Client: This site on the bacterial S23 ribosomal protein mixes helical leucines and isoleucine with charged side chains and exposed loop backbone. How does a nanobody cover the hydrocarbon while satisfying the polar groups?

The target is: MVIKSNSYRDLEVWRKAITLAKNIYELTDAFPKKEMFGLSSQLTRNGVSVASNIAEGQARNSRREFLYFLNISLGSLAEIETQITIAKEIGYLSDEIQNRLFLLTDELTGMIKGLMNHLKQNI

The starting nanobody is: QLQLVESGGGLVQAGGSMRLSCAASGSISDSRMGWHRQAPGKQRELVAAIVLYMTAYDDSVKGRFTISRDNTKNTVYLQMNSLKVEDTAVYYCARATINRNDGYDYWGQGTQVTVSS

Structure prediction before any mutation:
């Protein structure tokens, strides 16, 4: 985050979260249609949540509130990883696809935690 | 039955560029696509792969090669820049479904790329 910027659209972490959501939407299109209101819906909701909470936290222009919403994004990432693991275990995607998606979620987790540490130093 | 047809190969001088195409007879939007190559006397090796919006490259081609796809044309591309003599090989396009664990299930016939010094 740039201290001089008030736009979440300038945050690399937000842009990466959008990329994760794009991958989740394309992934769930390959799931059986019986998952439309099950696993597919849960994954897409969490994918949107990661990016949305980053944006909401930044838009409130408060370090304390930003930390709060970033923590919600971390929770959504943990849910995404669990749901991807379930999808792999029931045969909807391969070990390789799971591993590649985890590179994205791990990177986002690191970026969010790094941002949170920065914000904590300046409260 | 899915068919893959590679094109765009040929002779190119070292340092030059070339773009390979792989046309699929059906949808590739939820497929894992890969480019492999096989030099004379060597085993076939993965060069680049794409699935969803994620790409991966062999270390020997990072920064020089770019894999991409156009789902509306069912086509995968390999843009090869800064070509070296050691890139000389037959290049194969391959496909797997997103849930396949053991390699690729469809292969093209291959296209020859020859890099001259």

Consultant: Every structure and binding effect here is computed, a judgment from a model's assessment of the interface rather than a measurement. Numbering runs sequentially along each chain, without an antibody scheme. Initially, the binder's CDR2 lies against helical stretches around target Glu26 and Arg100, CDR1 meets target Ala30 and Glu96, and CDR3 follows the target loop from Gly91 to Ser94.

Client: What does the binder mutation Arg32Tyr do in CDR1?

Consultant: Computed binding goes down sharply. Arginine packs against target Glu96 and forms a salt bridge that neutral tyrosine cannot make. That may explain the loss, though the variant has no reliable pose.

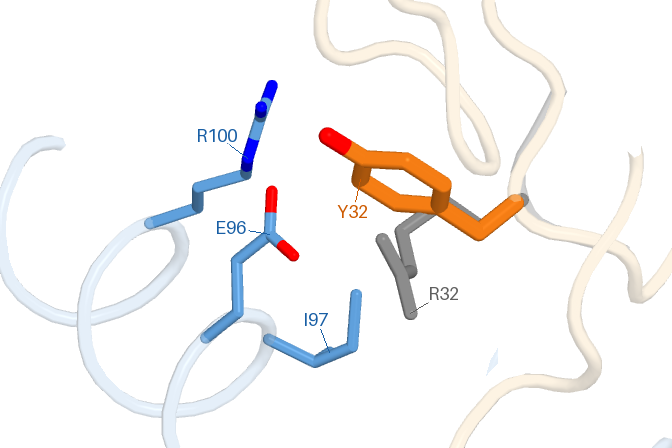
Arg32Tyr laid onto the earlier pose, with the old side chain gray, the new one orange, and target Glu96, Ile97 and Arg100 blue. Throughout, dashed lines are the polar contacts of just the one model drawn; some don't hold up in repeat predictions, and the text doesn't count them.

Client: And Asn101Val, in CDR3?

Consultant: It comes out far behind in the prediction. Asparagine rests on target Ser94 and hydrogen-bonds to the Asp95 backbone. Valine's placement is uncertain, but its side chain cannot supply that bond.

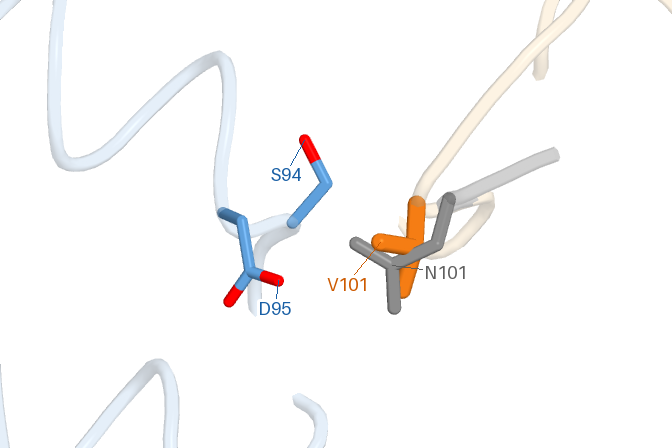
Asn101Val on the earlier pose, beside target Ser94 and Asp95.

Client: What about Tyr53Gly in CDR2?

Consultant: It is predicted to be strongly deleterious. Tyrosine covers target Lys22, Asn23 and Glu26, hydrogen-bonding to Glu26 and, through its backbone, to Asn23. No dependable pose emerges with glycine, plausibly because the ring's packing is gone.

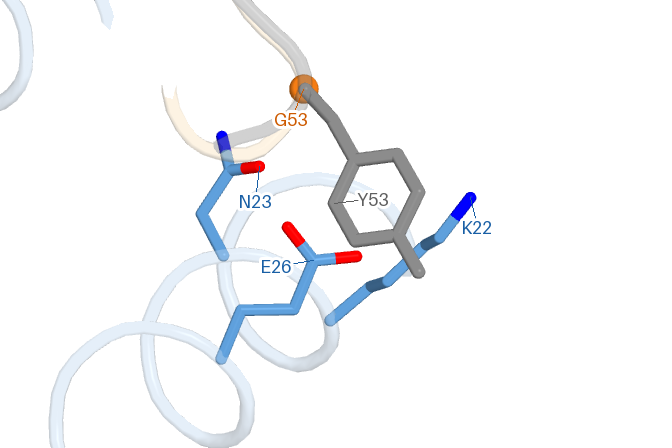
Tyr53Gly with target Lys22, Asn23 and Glu26.

Client: Suppose Tyr53Leu comes with Asp30Phe in CDR1?

Consultant: The pair is predicted to impair binding. It replaces both the tyrosine and an aspartate lying against target Ala30 with purely hydrophobic groups. Neither can be placed confidently, and their effects cannot be separated.

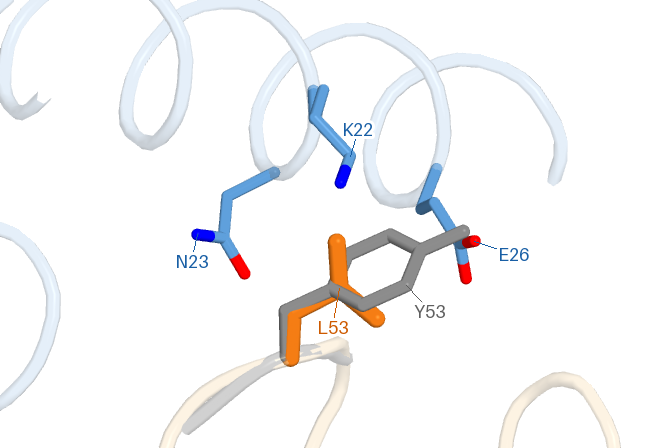
Tyr53Leu with target Lys22, Asn23 and Glu26.

Client: How do Met54His and Ala56Tyr fare in CDR2?

Consultant: They fall far behind in the prediction. Methionine lies against target Arg100, Leu101 and Leu104, while alanine grazes Arg100. Polar histidine may suit the leucines poorly, or tyrosine may crowd the site; the new geometry is unresolved.

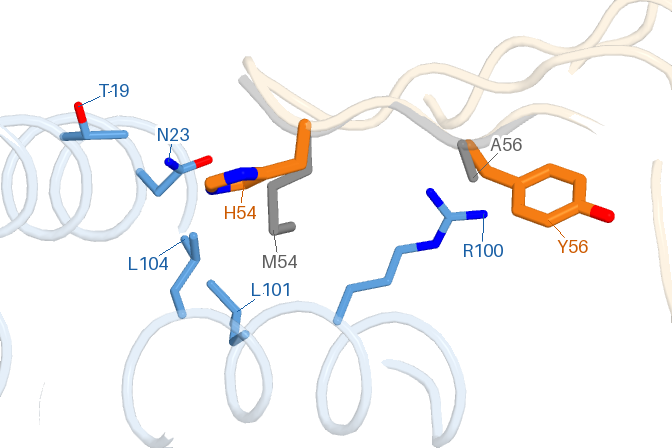
Met54His and Ala56Tyr on the earlier pose, near target Arg100, Leu101 and Leu104.

Client: And Tyr53Glu with Ala56Trp?

Consultant: Computed binding drops steeply, so the start remains the running best. Glutamate could repel target Glu26, and tryptophan adds bulk near target Arg100, but without a trustworthy pose both explanations are conjecture.

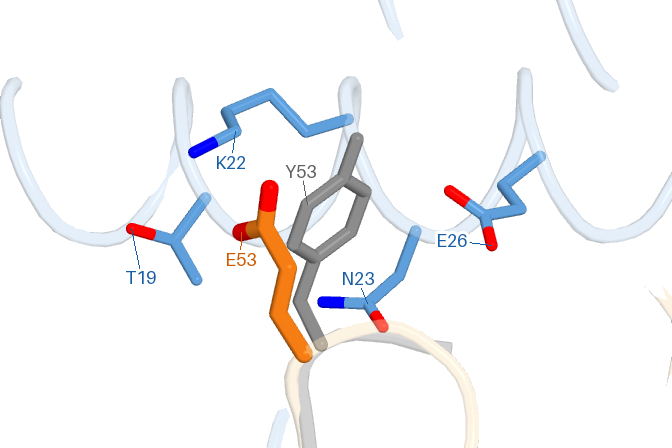
Tyr53Glu on the earlier pose, near target Lys22, Asn23 and Glu26.

Client: What happens with Asp30Gly and Asp102Gly?

Consultant: They come out ahead in the prediction, giving a new running best. Binder Gly30 only brushes target Glu26 and Ala30, and CDR3 position 102 has no stable contact before or after. Binder Leu52 gains target Leu101, while binder Arg32 stops packing against target Glu96. Shedding negative charge near an acidic surface may help, but neither mutation can be credited alone.

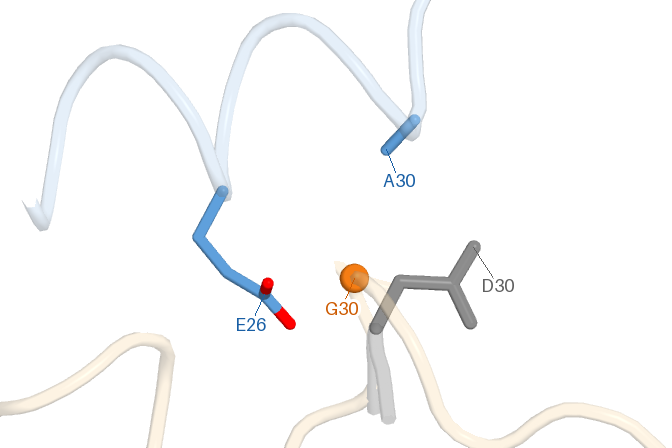
Asp30Gly with target Glu26 and Ala30.

Client: From there, what about Ala56Asp with Asn99Ser?

Consultant: Computed binding goes up, and both carry forward. Binder Asp56 turns a glancing contact with target Arg100 into a salt bridge. In CDR3, serine gives up asparagine's hydrogen bond to the target Gly91 backbone and its packing against Leu93, while binder Ile98 settles against target Ala30 and Leu93. The charge pairing is a plausible contributor, though it is not isolated.

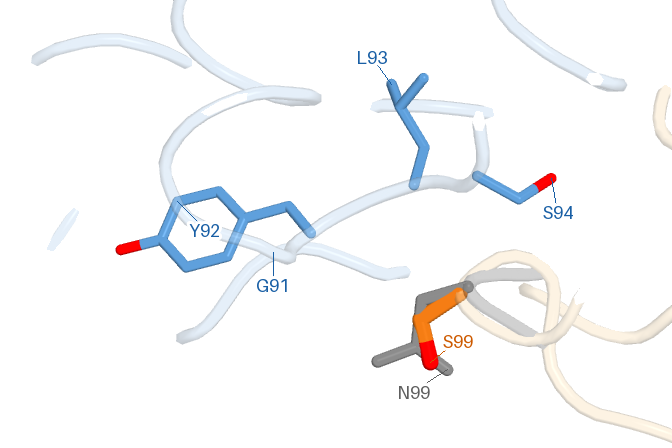
Asn99Ser along target Gly91, Tyr92, Leu93 and Ser94.

Client: The next round pairs Tyr53Gly with Met54Phe. What follows?

Consultant: The combination is predicted to be deleterious. Phenylalanine keeps methionine's contact with target Arg100 and adds Leu104, but glycine retains only the backbone hydrogen bond to target Asn23. Losing the tyrosine's packing probably outweighs any gain.

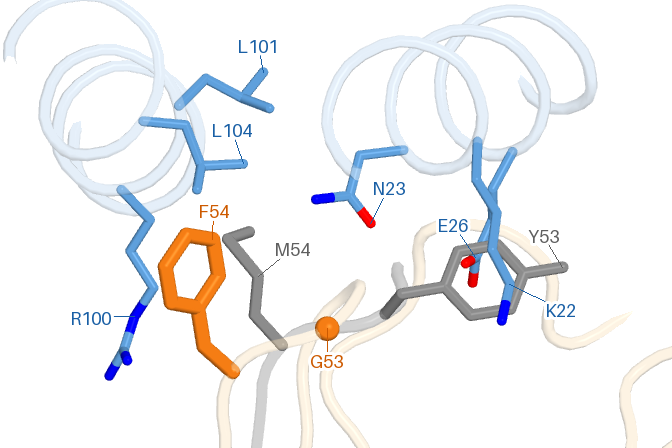
Met54Phe and Tyr53Gly with target Asn23, Glu26, Arg100 and Leu104.

Client: And Tyr53Thr alone?

Consultant: It comes out behind in the prediction. Threonine still covers target Lys22 and Asn23, even adding a hydrogen bond to Asn23, but no longer reaches Glu26. Tyrosine's reach seems worth more than the extra bond.

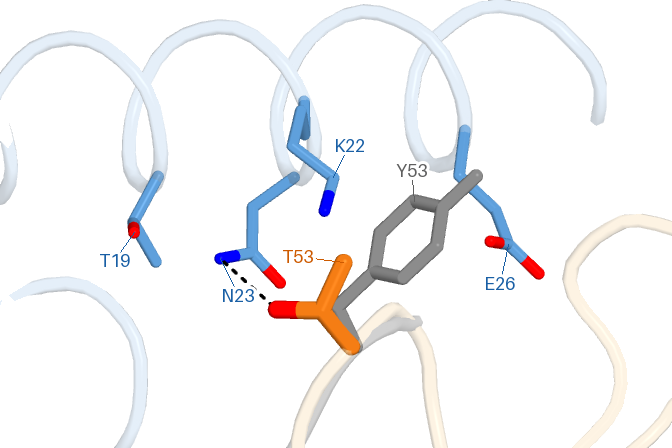
Tyr53Thr with target Lys22, Asn23 and Glu26.

Client: What of Ser29Asp in CDR1 with Ile98Thr in CDR3?

Consultant: They are predicted to impair binding severely, and the pose becomes uncertain. Serine sits lightly against target Glu26 and Asp29, where another acid could be repelled. Isoleucine contacts target Ala30 and Leu93 while its backbone bonds to Ser94, and threonine offers less hydrophobic surface. Either change could be responsible.

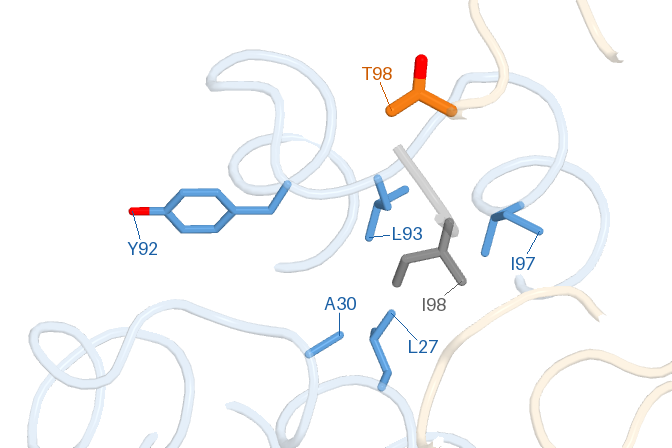
Ile98Thr on the earlier pose, near target Ala30, Leu93 and Ile97.

Client: How does Asn101Glu compare?

Consultant: It is predicted to be neutral, so asparagine stays. Hydrogen bonds to target Ser94 and the Glu96 backbone give way to packing against Ser94 and a bond to the Asp95 backbone. Glutamate preserves polar contact, perhaps offset by the nearby negative charge of target Asp95.

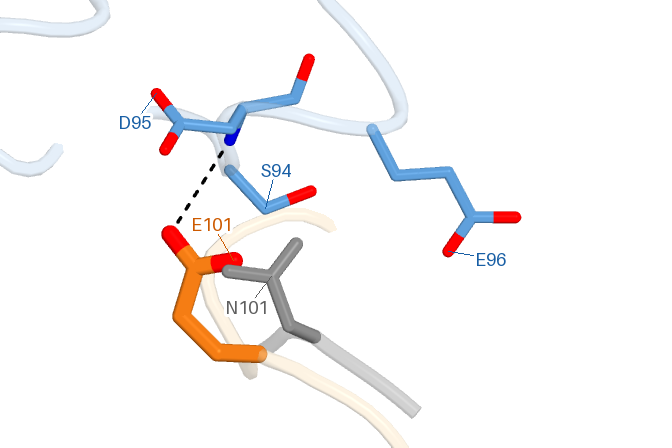
Asn101Glu with target Ser94, Asp95 and Glu96.

Client: And Met54Ser with Ser99Ile?

Consultant: Computed binding goes far down. Isoleucine gains packing against target Tyr92, but serine hardly reaches target Arg100, where methionine rests, and binder Val51 loses target Ile97. Thinner CDR2 packing is a likely cause, though the pairing leaves that open.

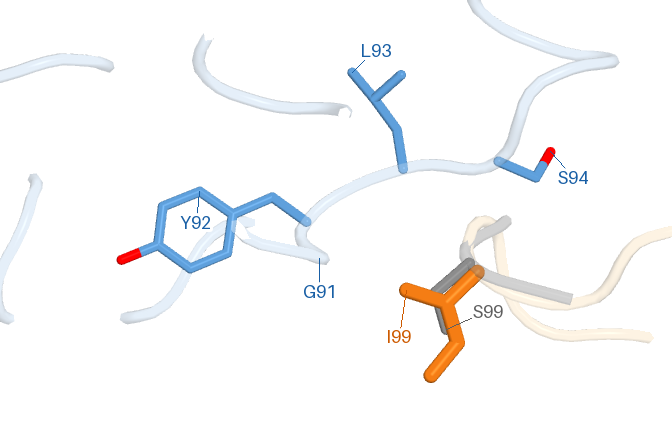
Ser99Ile along target Gly91, Tyr92, Leu93 and Ser94.

Client: What does Ser29Ile do?

Consultant: It is predicted to be beneficial and joins the running best. Where serine makes only faint contact, isoleucine lies against target Asp29 and Ala30. Binder Arg32 gains target Ile97, although binder Ile98 loses target Ala30 and Leu93. The larger nonpolar group probably covers this helix better.

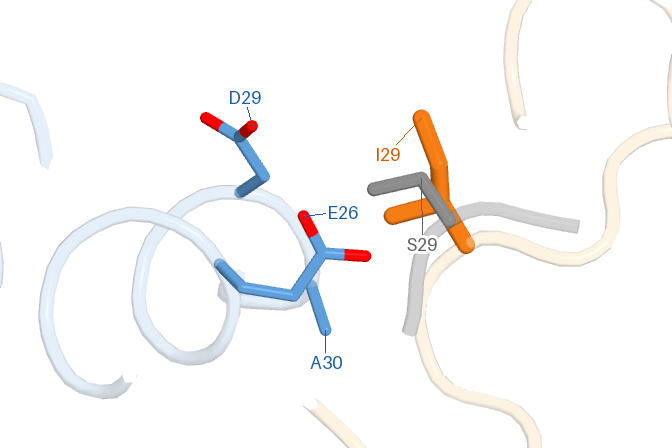
Ser29Ile with target Glu26, Asp29 and Ala30.

Client: And Ser99Arg?

Consultant: This mutation is predicted to improve binding and is kept. Serine skims the target loop, whereas arginine packs against target Tyr92. No salt bridge appears, so the benefit may come from laying a long side chain against the aromatic residue.

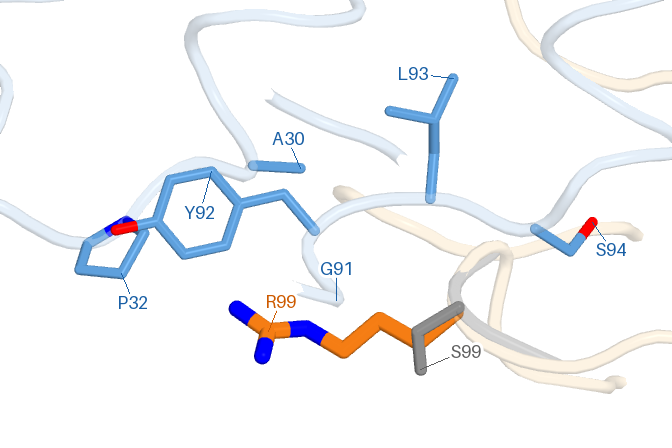
Ser99Arg near target Pro32, Gly91, Tyr92 and Leu93.

Client: What about Val51Trp in CDR2?

Consultant: It lands far behind in the prediction. Tryptophan keeps valine's contact with target Ile97 and adds Arg100, but binder Ile29 loses target Asp29 and Ala30, and binder Arg32 loses target Ile97. The bulky ring may lever CDR1 out of position.

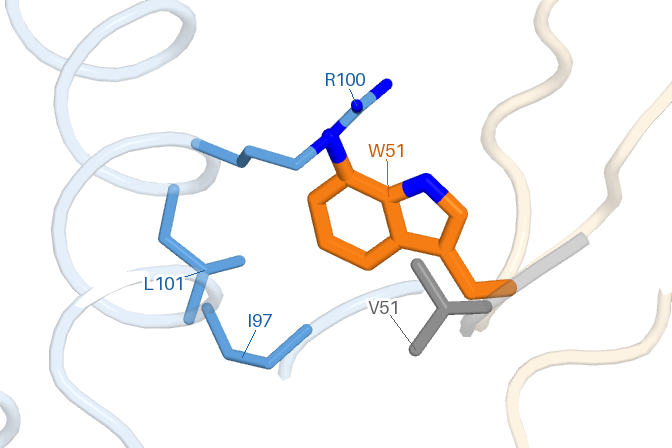
Val51Trp with target Ile97, Arg100 and Leu101.

Client: Which design leads overall?

Consultant: The one carrying Ser29Ile, Asp30Gly, Ala56Asp, Asn99Arg and Asp102Gly. It comes out far ahead of the start in the prediction, with a confidently modelled interface.

Its sequence is: QLQLVESGGGLVQAGGSMRLSCAASGSIIGSRMGWHRQAPGKQRELVAAIVLYMTDYDDSVKGRFTISRDNTKNTVYLQMNSLKVEDTAVYYCARATIRRNGGYDYWGQGTQVTVSS

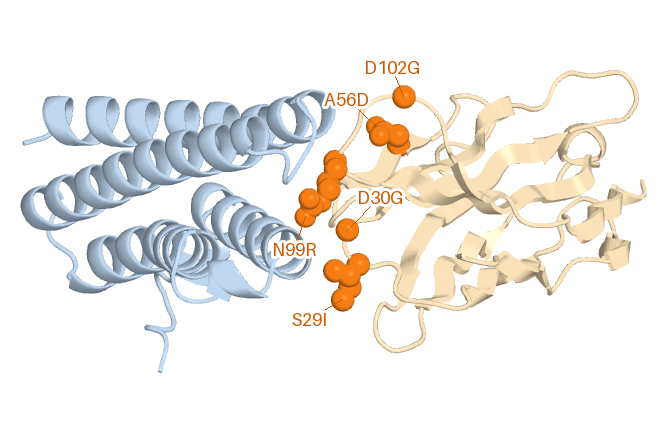
The whole complex, with the target pale blue, the binder pale orange, and side chains that differ from the start as orange spheres.

Client: So what does this target want from a binder?

Consultant: The predictions favor a hydrophobic CDR2 center: compact Val51 on target Ile97, Leu52 on target Leu27 and Leu101, Tyr53 spanning target Lys22, Asn23 and Glu26, and flexible Met54 along target Arg100 and Leu101. Charges pair around it, binder Asp56 with target Arg100 and framework Arg69 with target Glu26, although Leu52 and Arg69 are never varied.

In CDR1, they favor nonpolar Ile29 against the helix and Arg32 beside target Ile97. In CDR3, they favor Ile98 bonding backbone to backbone with target Ser94, long Arg99 on target Tyr92, and a hydrogen-bonding side chain at 101. They disfavor tryptophan at binder position 51, tyrosine at 32, valine at 101 and smaller residues at 53. Less certainly, since the evidence comes from paired mutations, they disfavor polar replacements at binder position 54 and acids at 29 or 30.